The starting design is a 63-residue helical minibinder that lies against a largely helical surface of a DUF3077 domain-containing protein from Dyella.

Target sequence: MNEKANGAWLTLNTSYYAAPIGNPLTLLDDSYLLLERAHGIVQLMREALQLSPCIDAHALTLALKGVETLMEMSAGSAEEAHVRLAQIGDGWVASQ

Starting binder sequence: MTEAEKLVVLAQVQLDKLYYKYNPELYKKVEEVEKKVLNGEVTAEEALEQLDETREEAKREAQ

This is the structural model for those sequences.
């Protein structure tokens, strides 16, 4: 029995991504880097609002949807990493 | 707070929830700020300051 999905964890209008094959520790690193990028963008938005309170709300909303995409990728990477780490642990226990 | 301010504050809340997903104490602090924002009990500046203070606490715990 294979996994029930191809591992897609980011969809805009359709599934564009599958979880990469590989080391779960790399997925944790990716999750952290994606979250840091989202955080940096939000920090810029906080600073921009202080300098120009009349920022176009539509443009801000579009930018925040980009941040949301980064956060979804980060969460998906972390979730997949935890699944894979649990699978490694189960395999190791079974081989004892 | 303006709509733009609220959007940015709630984005920061969601980021912090991801950072603290496995730290219940810090996660609860972010949820308390979120509740205040949604209830209109704090300004955007006050909310961001509280979130920033929690983030500094998290950094000290990581030392």

The binder's first helix supplies most of the interface. Val8 sits among target Arg46, Leu49 and Leu60, and Gln12 hydrogen-bonds to target Gln43 and Arg46. Further along, Gln14, Leu15, Leu18 and Tyr19 cover a patch that includes target Leu35, His39 and Met71. From the third helix, Leu48 and Asp52 reach target Arg46.

All structures and outcomes here come from computation, not from an assay. Each mutant carries one new substitution in the binder and is compared with the incumbent, the best design so far.

## Mutant 1: Tyr22Phe

Once Tyr22Phe is made, the predicted interaction with the target is essentially preserved. Tyr22, in a binder loop, rests against target His82, which phenylalanine only grazes. The fuller contact seems to matter little, and the starting design remains the incumbent.

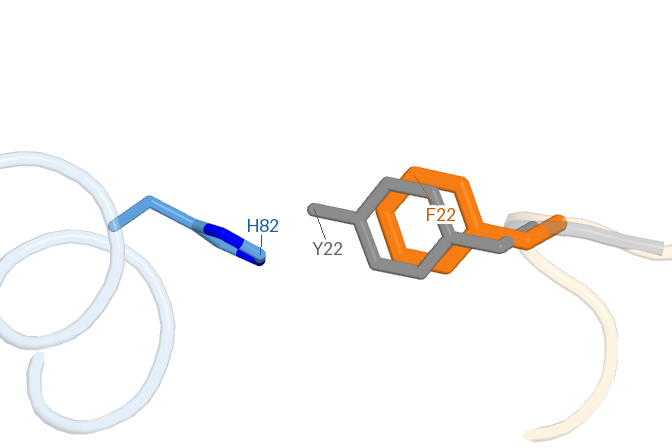
Tyr22Phe beside target His82, with the old side chain in gray, the new one in orange and the target in blue. Throughout, dashed lines are the polar contacts of just the one model drawn; the description keeps to bonds found in a majority of the models.

## Mutant 2: Asp52Gln

Under Asp52Gln, the computed affinity moves sharply downward. Asp52 forms a salt bridge with target Arg46, whereas the mutant cannot be placed reliably on the target. Glutamine can hydrogen-bond but is neutral, which suggests that the negative charge helps anchor the third helix. Asp52 stays.

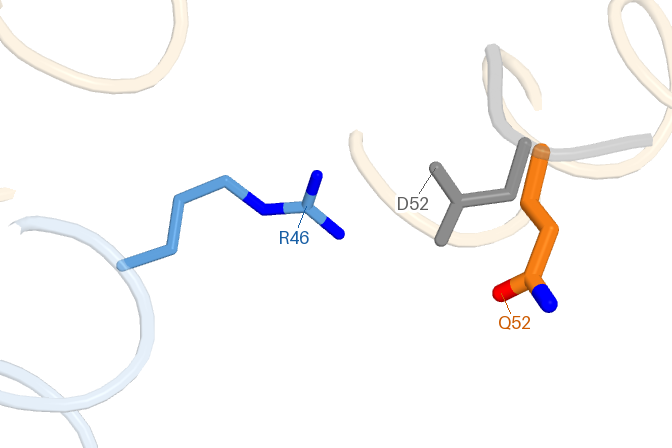
Asp52Gln with target Arg46.

## Mutant 3: Leu15Val

Once Leu15Val is in the sequence, affinity is expected to be higher. Leucine contacts target Ala38, His39, Val42 and Met71, while valine leans mainly on His39. Nearby, binder Ala11 now meets target Val42, and binder Gln12 gains a hydrogen bond to target His39. The shorter side chain may let the helix settle more snugly. This mutant becomes the incumbent.

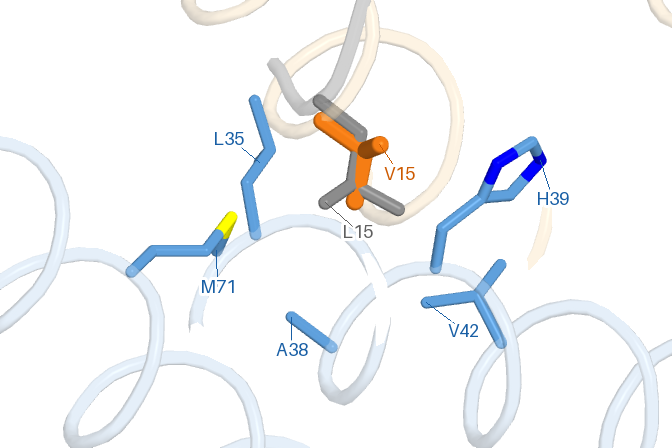
Leu15Val among target Leu35, Ala38, His39, Val42 and Met71.

## Mutant 4: Glu5Gln

With Glu5Gln made, the modelled interaction stays much as in the incumbent. Glu5, early in the first helix, lies against target Leu49, and glutamine only brushes it. Neither the charge nor that close contact appears essential. The substitution is not kept.

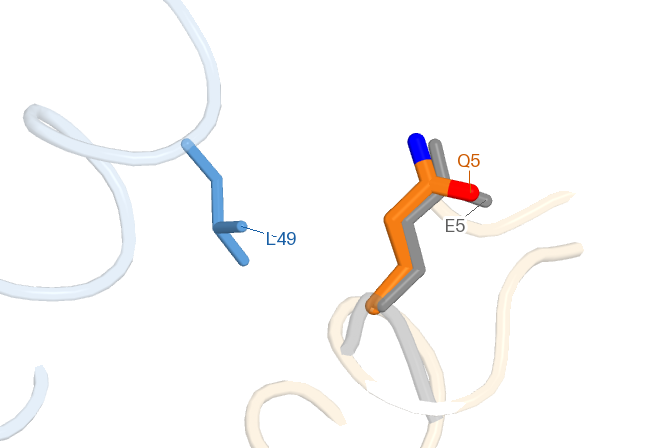
Glu5Gln next to target Leu49.

## Mutant 5: Leu48Ala

Under Leu48Ala, predicted affinity falls steeply. Leu48 lies against target Arg46, which alanine scarcely reaches. Binder Val8 also loses target Leu60 and binder Gln12 loses its hydrogen bond to the arginine, although binder Ala4 gains target Leu49. A methyl group is probably too small to support the long arginine side chain. The incumbent stands.

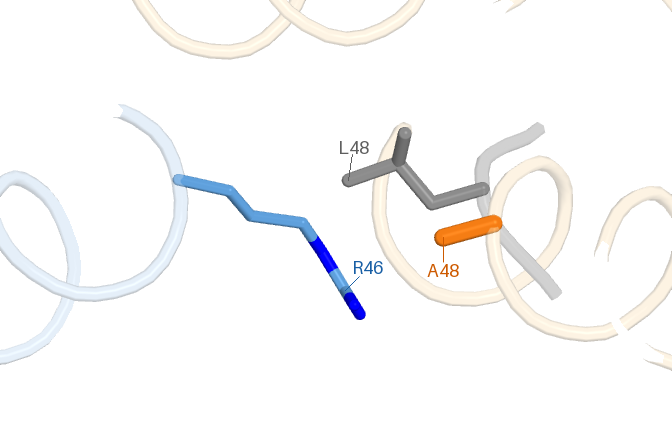
Leu48Ala beside target Arg46.

## Mutant 6: Val8Phe

Once Val8Phe is in the sequence, affinity is predicted to be far lower. In the incumbent, Val8 nestles among target Met45, Arg46, Leu49 and Leu60. With phenylalanine, no dependable arrangement of the complex emerges, plausibly because the ring overfills this pocket. Val8 is retained.

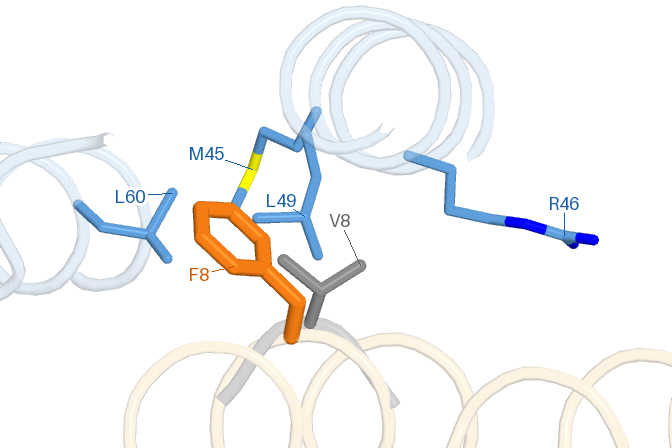
Val8Phe laid onto the earlier design's pose, with target Met45, Arg46, Leu49 and Leu60.

## Mutant 7: Glu5Asp

Once Glu5Asp is made, the computed interaction is undermined. Aspartate gives up most of the contact with target Leu49, while binder Leu7 picks up target Leu64. Glutamine loosens the same Leu49 contact without penalty, so the contacts do not explain the decline. Glu5 stays.

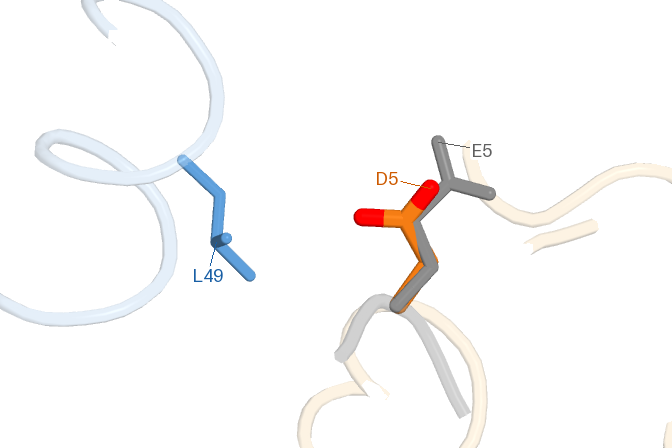
Glu5Asp next to target Leu49.

## Mutant 8: Tyr22Gln

Under Tyr22Gln, the modelled affinity hardly moves. The incumbent's tyrosine both touches and hydrogen-bonds to target His82, whereas glutamine makes only glancing contact. As with phenylalanine, the result suggests that this loop position contributes little. The incumbent is unchanged.

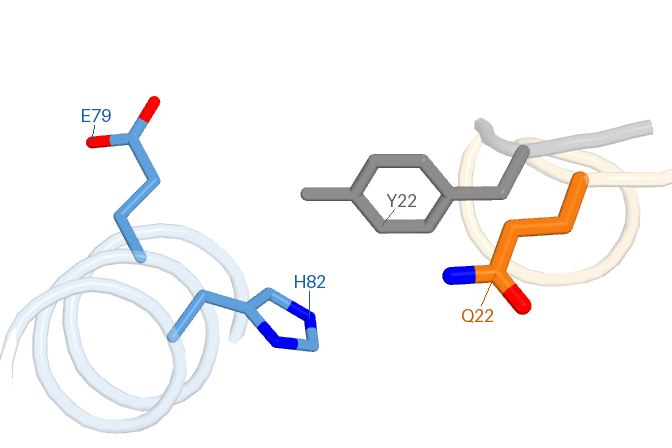
Tyr22Gln with target Glu79 and His82.

## Mutant 9: Leu18Ile

With Leu18Ile in the sequence, expected affinity is lower. Both isomers contact target Leu35 and Met71 from the first helix, so the contacts offer no clear cause. Isoleucine branches nearer the backbone and may fit this hydrophobic patch less comfortably. Leu18 is kept.

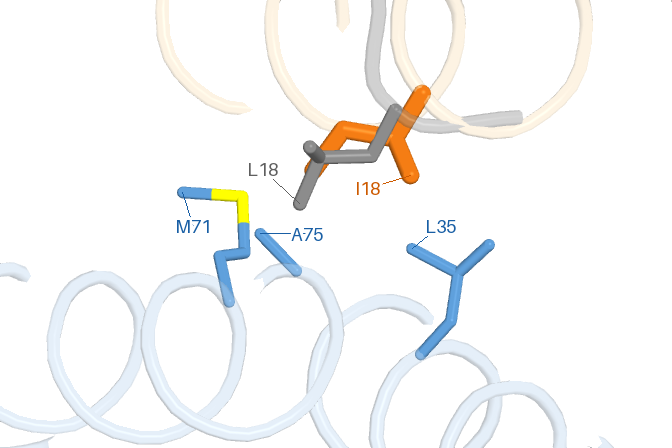
Leu18Ile against target Leu35, Met71 and Ala75.

## Mutant 10: Arg55Tyr

Once Arg55Tyr is made, the predicted interaction holds about level. Either side chain reaches from the third helix to target His39, and tyrosine removes a positive charge close to target Arg46. Binder Val15 gains target Ala38, but binder Gln12 loses its hydrogen bond to target His39. These changes may offset one another, and Arg55 stays.

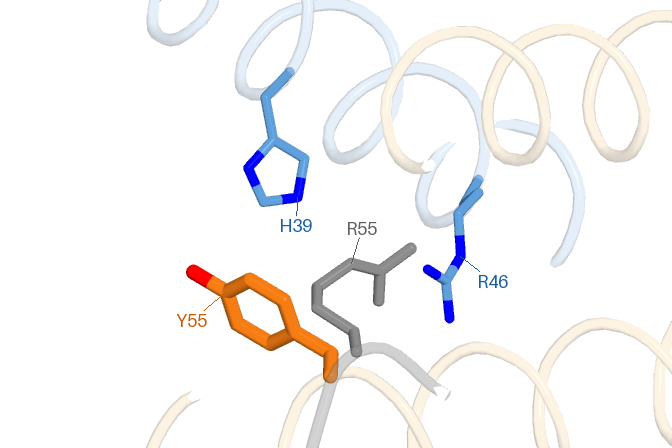
Arg55Tyr near target His39 and Arg46.

## Mutant 11: Leu48Phe

Under Leu48Phe, the computed affinity moves upward. Like leucine, phenylalanine lies against target Arg46, but its ring offers a broader surface and possibly a cation–π interaction. Binder Leu7 and Val15 gain target Leu64 and Ala38, respectively.

Binder Val8 loses target Leu60, and binder Gln12 its hydrogen bond to target Arg46. Both losses also accompany Leu48Ala, so the side chain's coverage of the arginine is the likelier difference between the two mutants. Phe48 is carried forward.

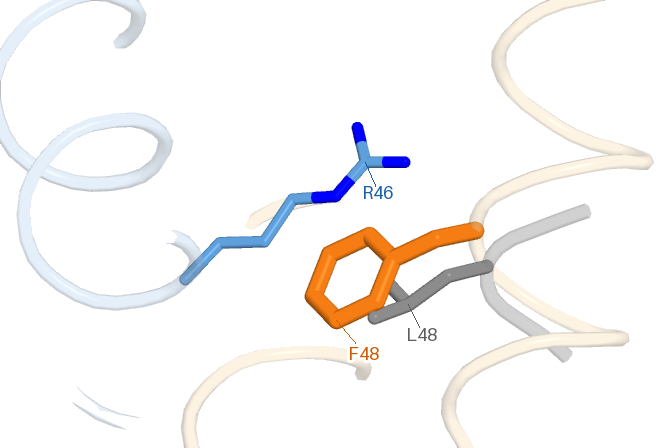
Leu48Phe beside target Arg46.

## Mutant 12: Val15Met

Once Val15Met is in the sequence, modelled affinity is much lower. Valine by now contacts target Leu35, Ala38, His39 and Met71, and methionine trades Leu35 for Val42. Binder Ala11 and Gln12 both lose target Val42, and Gln12 loses its hydrogen bond to target His39, though binder Val8 regains target Leu60. Like the original leucine, a longer side chain seems to reach Val42 at its neighbours' expense. Val15 remains.

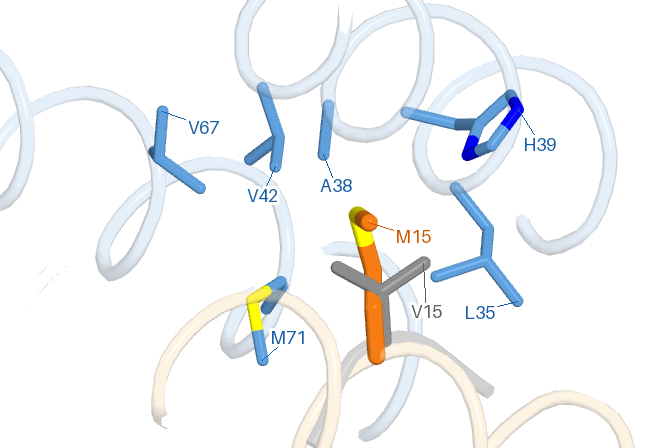
Val15Met among target Leu35, Ala38, His39, Val42, Val67 and Met71.

## Mutant 13: Ala4Gln

Once Ala4Gln is made, the predicted interaction is strengthened. Alanine, near the start of the first helix, only skims target Leu49 and Leu60. Glutamine lies against both, extends to Cys54 and Ile55 in a target loop, and hydrogen-bonds to the Ile55 backbone. Its length and amide tip appear to suit a site where hydrophobic side chains border an accessible main chain. This mutant is the new incumbent.

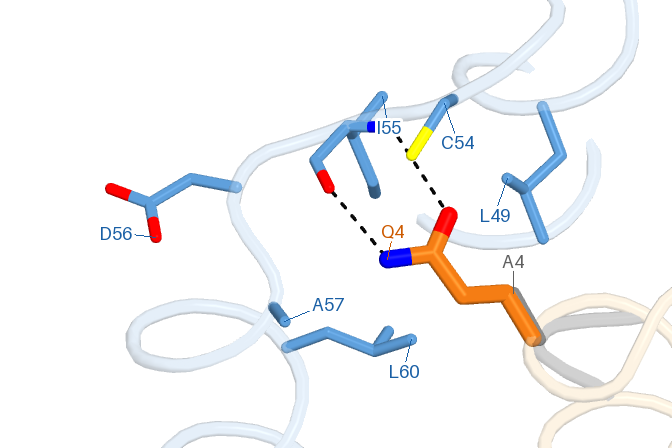
Ala4Gln with target Leu49, Cys54, Ile55, Asp56, Ala57 and Leu60.

## Mutant 14: Asp52Gln

Under Asp52Gln, now on the current incumbent, computed affinity again drops sharply. The salt bridge to target Arg46 is removed, and the binder's placement becomes uncertain. The gains made elsewhere apparently cannot replace this charge pair, so Asp52 stays.

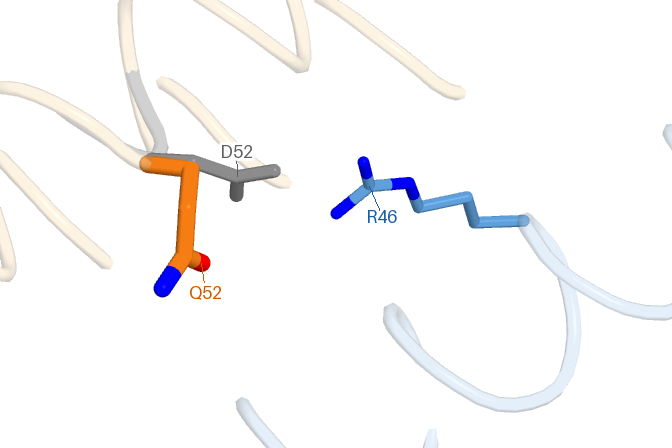
Asp52Gln laid onto the earlier design's pose, with target Arg46.

## Mutant 15: Leu18Phe

With Leu18Phe in the sequence, affinity is expected to be about unchanged. The ring keeps target Leu35 and Met71 and adds Ser74 and Ala75. However, binder Gln14 loses target Met71, and binder Tyr19 loses its hydrogen bond to target Glu36. The site seems to accept extra bulk without net benefit, and Leu18 remains.

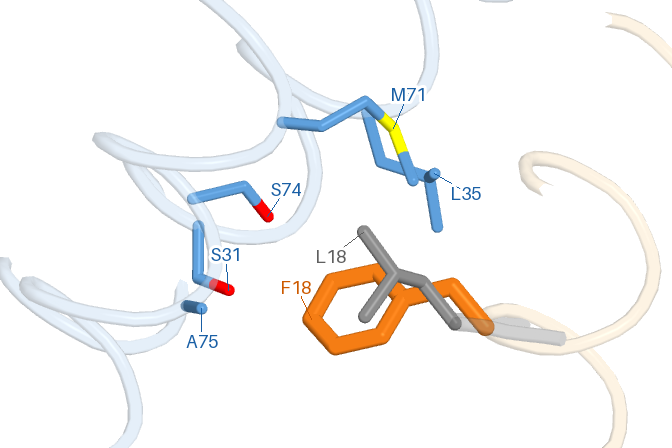
Leu18Phe among target Ser31, Leu35, Met71, Ser74 and Ala75.

## Mutant 16: Tyr19Lys

Once Tyr19Lys is made, the modelled interaction grows stronger. Tyrosine touches target Leu35 and His39 and hydrogen-bonds to target Glu36. Lysine gives up the histidine, keeps the leucine and forms a salt bridge with the glutamate. Its hydrocarbon stem and charged tip probably match these adjacent nonpolar and acidic residues better. Lys19 is carried forward.

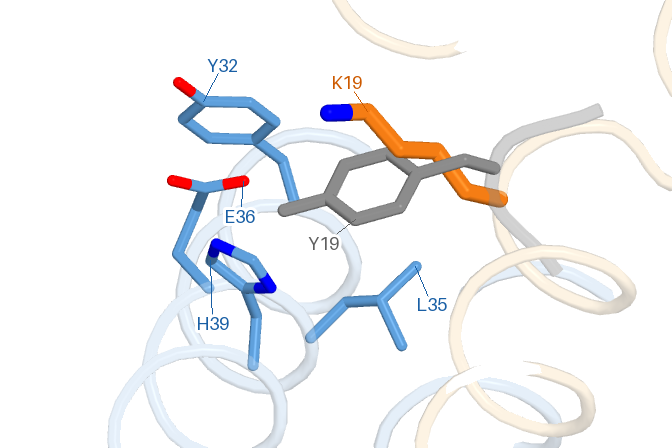
Tyr19Lys with target Tyr32, Leu35, Glu36 and His39.

## Mutant 17: Glu45Phe

Under Glu45Phe, predicted affinity scarcely shifts. Glu45, in the third helix, forms a salt bridge with target Arg46 and a hydrogen bond to target Gln50, while phenylalanine makes no lasting contact. This bridge appears dispensable, perhaps because binder Asp52 also pairs with the arginine. The substitution is not adopted.

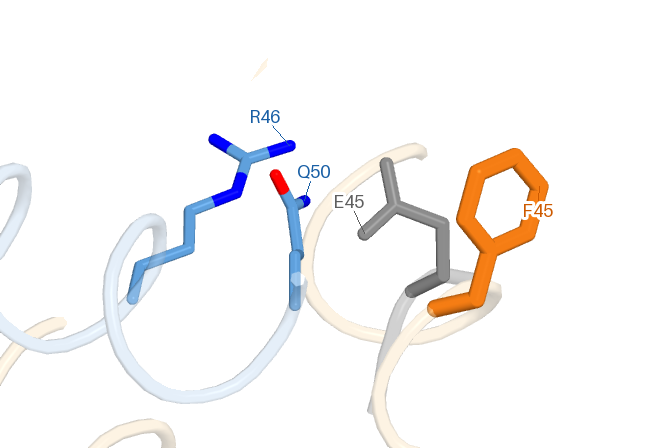
Glu45Phe near target Arg46 and Gln50.

## Mutant 18: Gln4Glu

Once Gln4Glu is in the sequence, computed affinity is lower. Glutamate retains target Leu60 but loses Leu49, Cys54 and Ile55, including the backbone hydrogen bond. The two side chains are similar in size, so the likely cause is chemical: a carboxylate cannot donate a hydrogen bond and is costly to place among nonpolar groups. Gln4 stays.

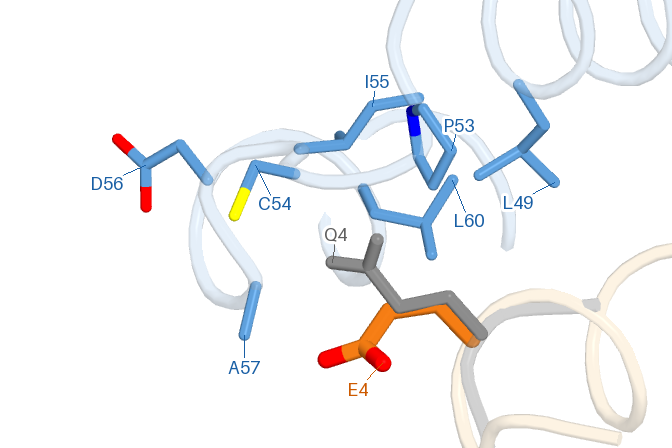
Gln4Glu with target Leu49, Leu60 and the stretch from Pro53 to Ala57.

## The resulting design

The best design combines Ala4Gln, Leu15Val, Tyr19Lys and Leu48Phe. It is predicted to bind far better than the starting design, and its interface is modelled with confidence.

Final binder sequence: MTEQEKLVVLAQVQVDKLKYKYNPELYKKVEEVEKKVLNGEVTAEEAFEQLDETREEAKREAQ

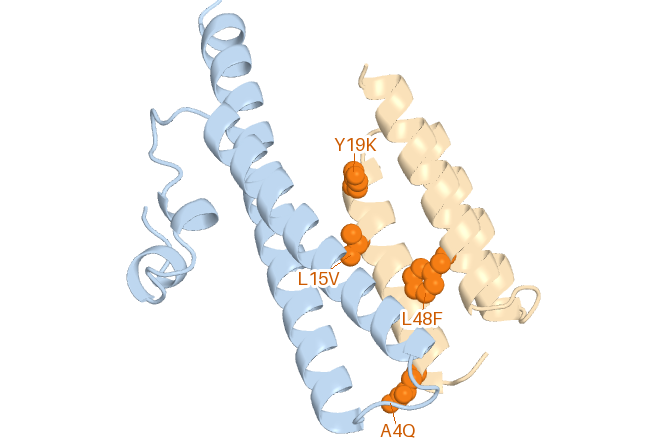
The whole final complex, with the target in pale blue, the binder in pale orange and the side chains that differ from the start as orange spheres.

Along the binder's first helix, the predictions favor compact hydrophobic side chains in the middle and longer, polar-tipped ones at the ends. Valine suits positions 8 and 15, and leucine or phenylalanine at 18 covers target Leu35 and Met71. A neutral amide at 4 engages the backbone of target Ile55, while a positive charge at 19 pairs with target Glu36.

On the third helix, they favor holding target Arg46 with aspartate at 52 and a large hydrophobic side chain, preferably aromatic, at 48. Binder positions 22, 45 and 55 tolerate the replacements tried, and position 5 accepts glutamate or glutamine. The changes the predictions advise against are added bulk at 8, a long side chain at 15, a negative charge at 4, aspartate at 5, isoleucine at 18, a small residue at 48 and loss of the charge at 52.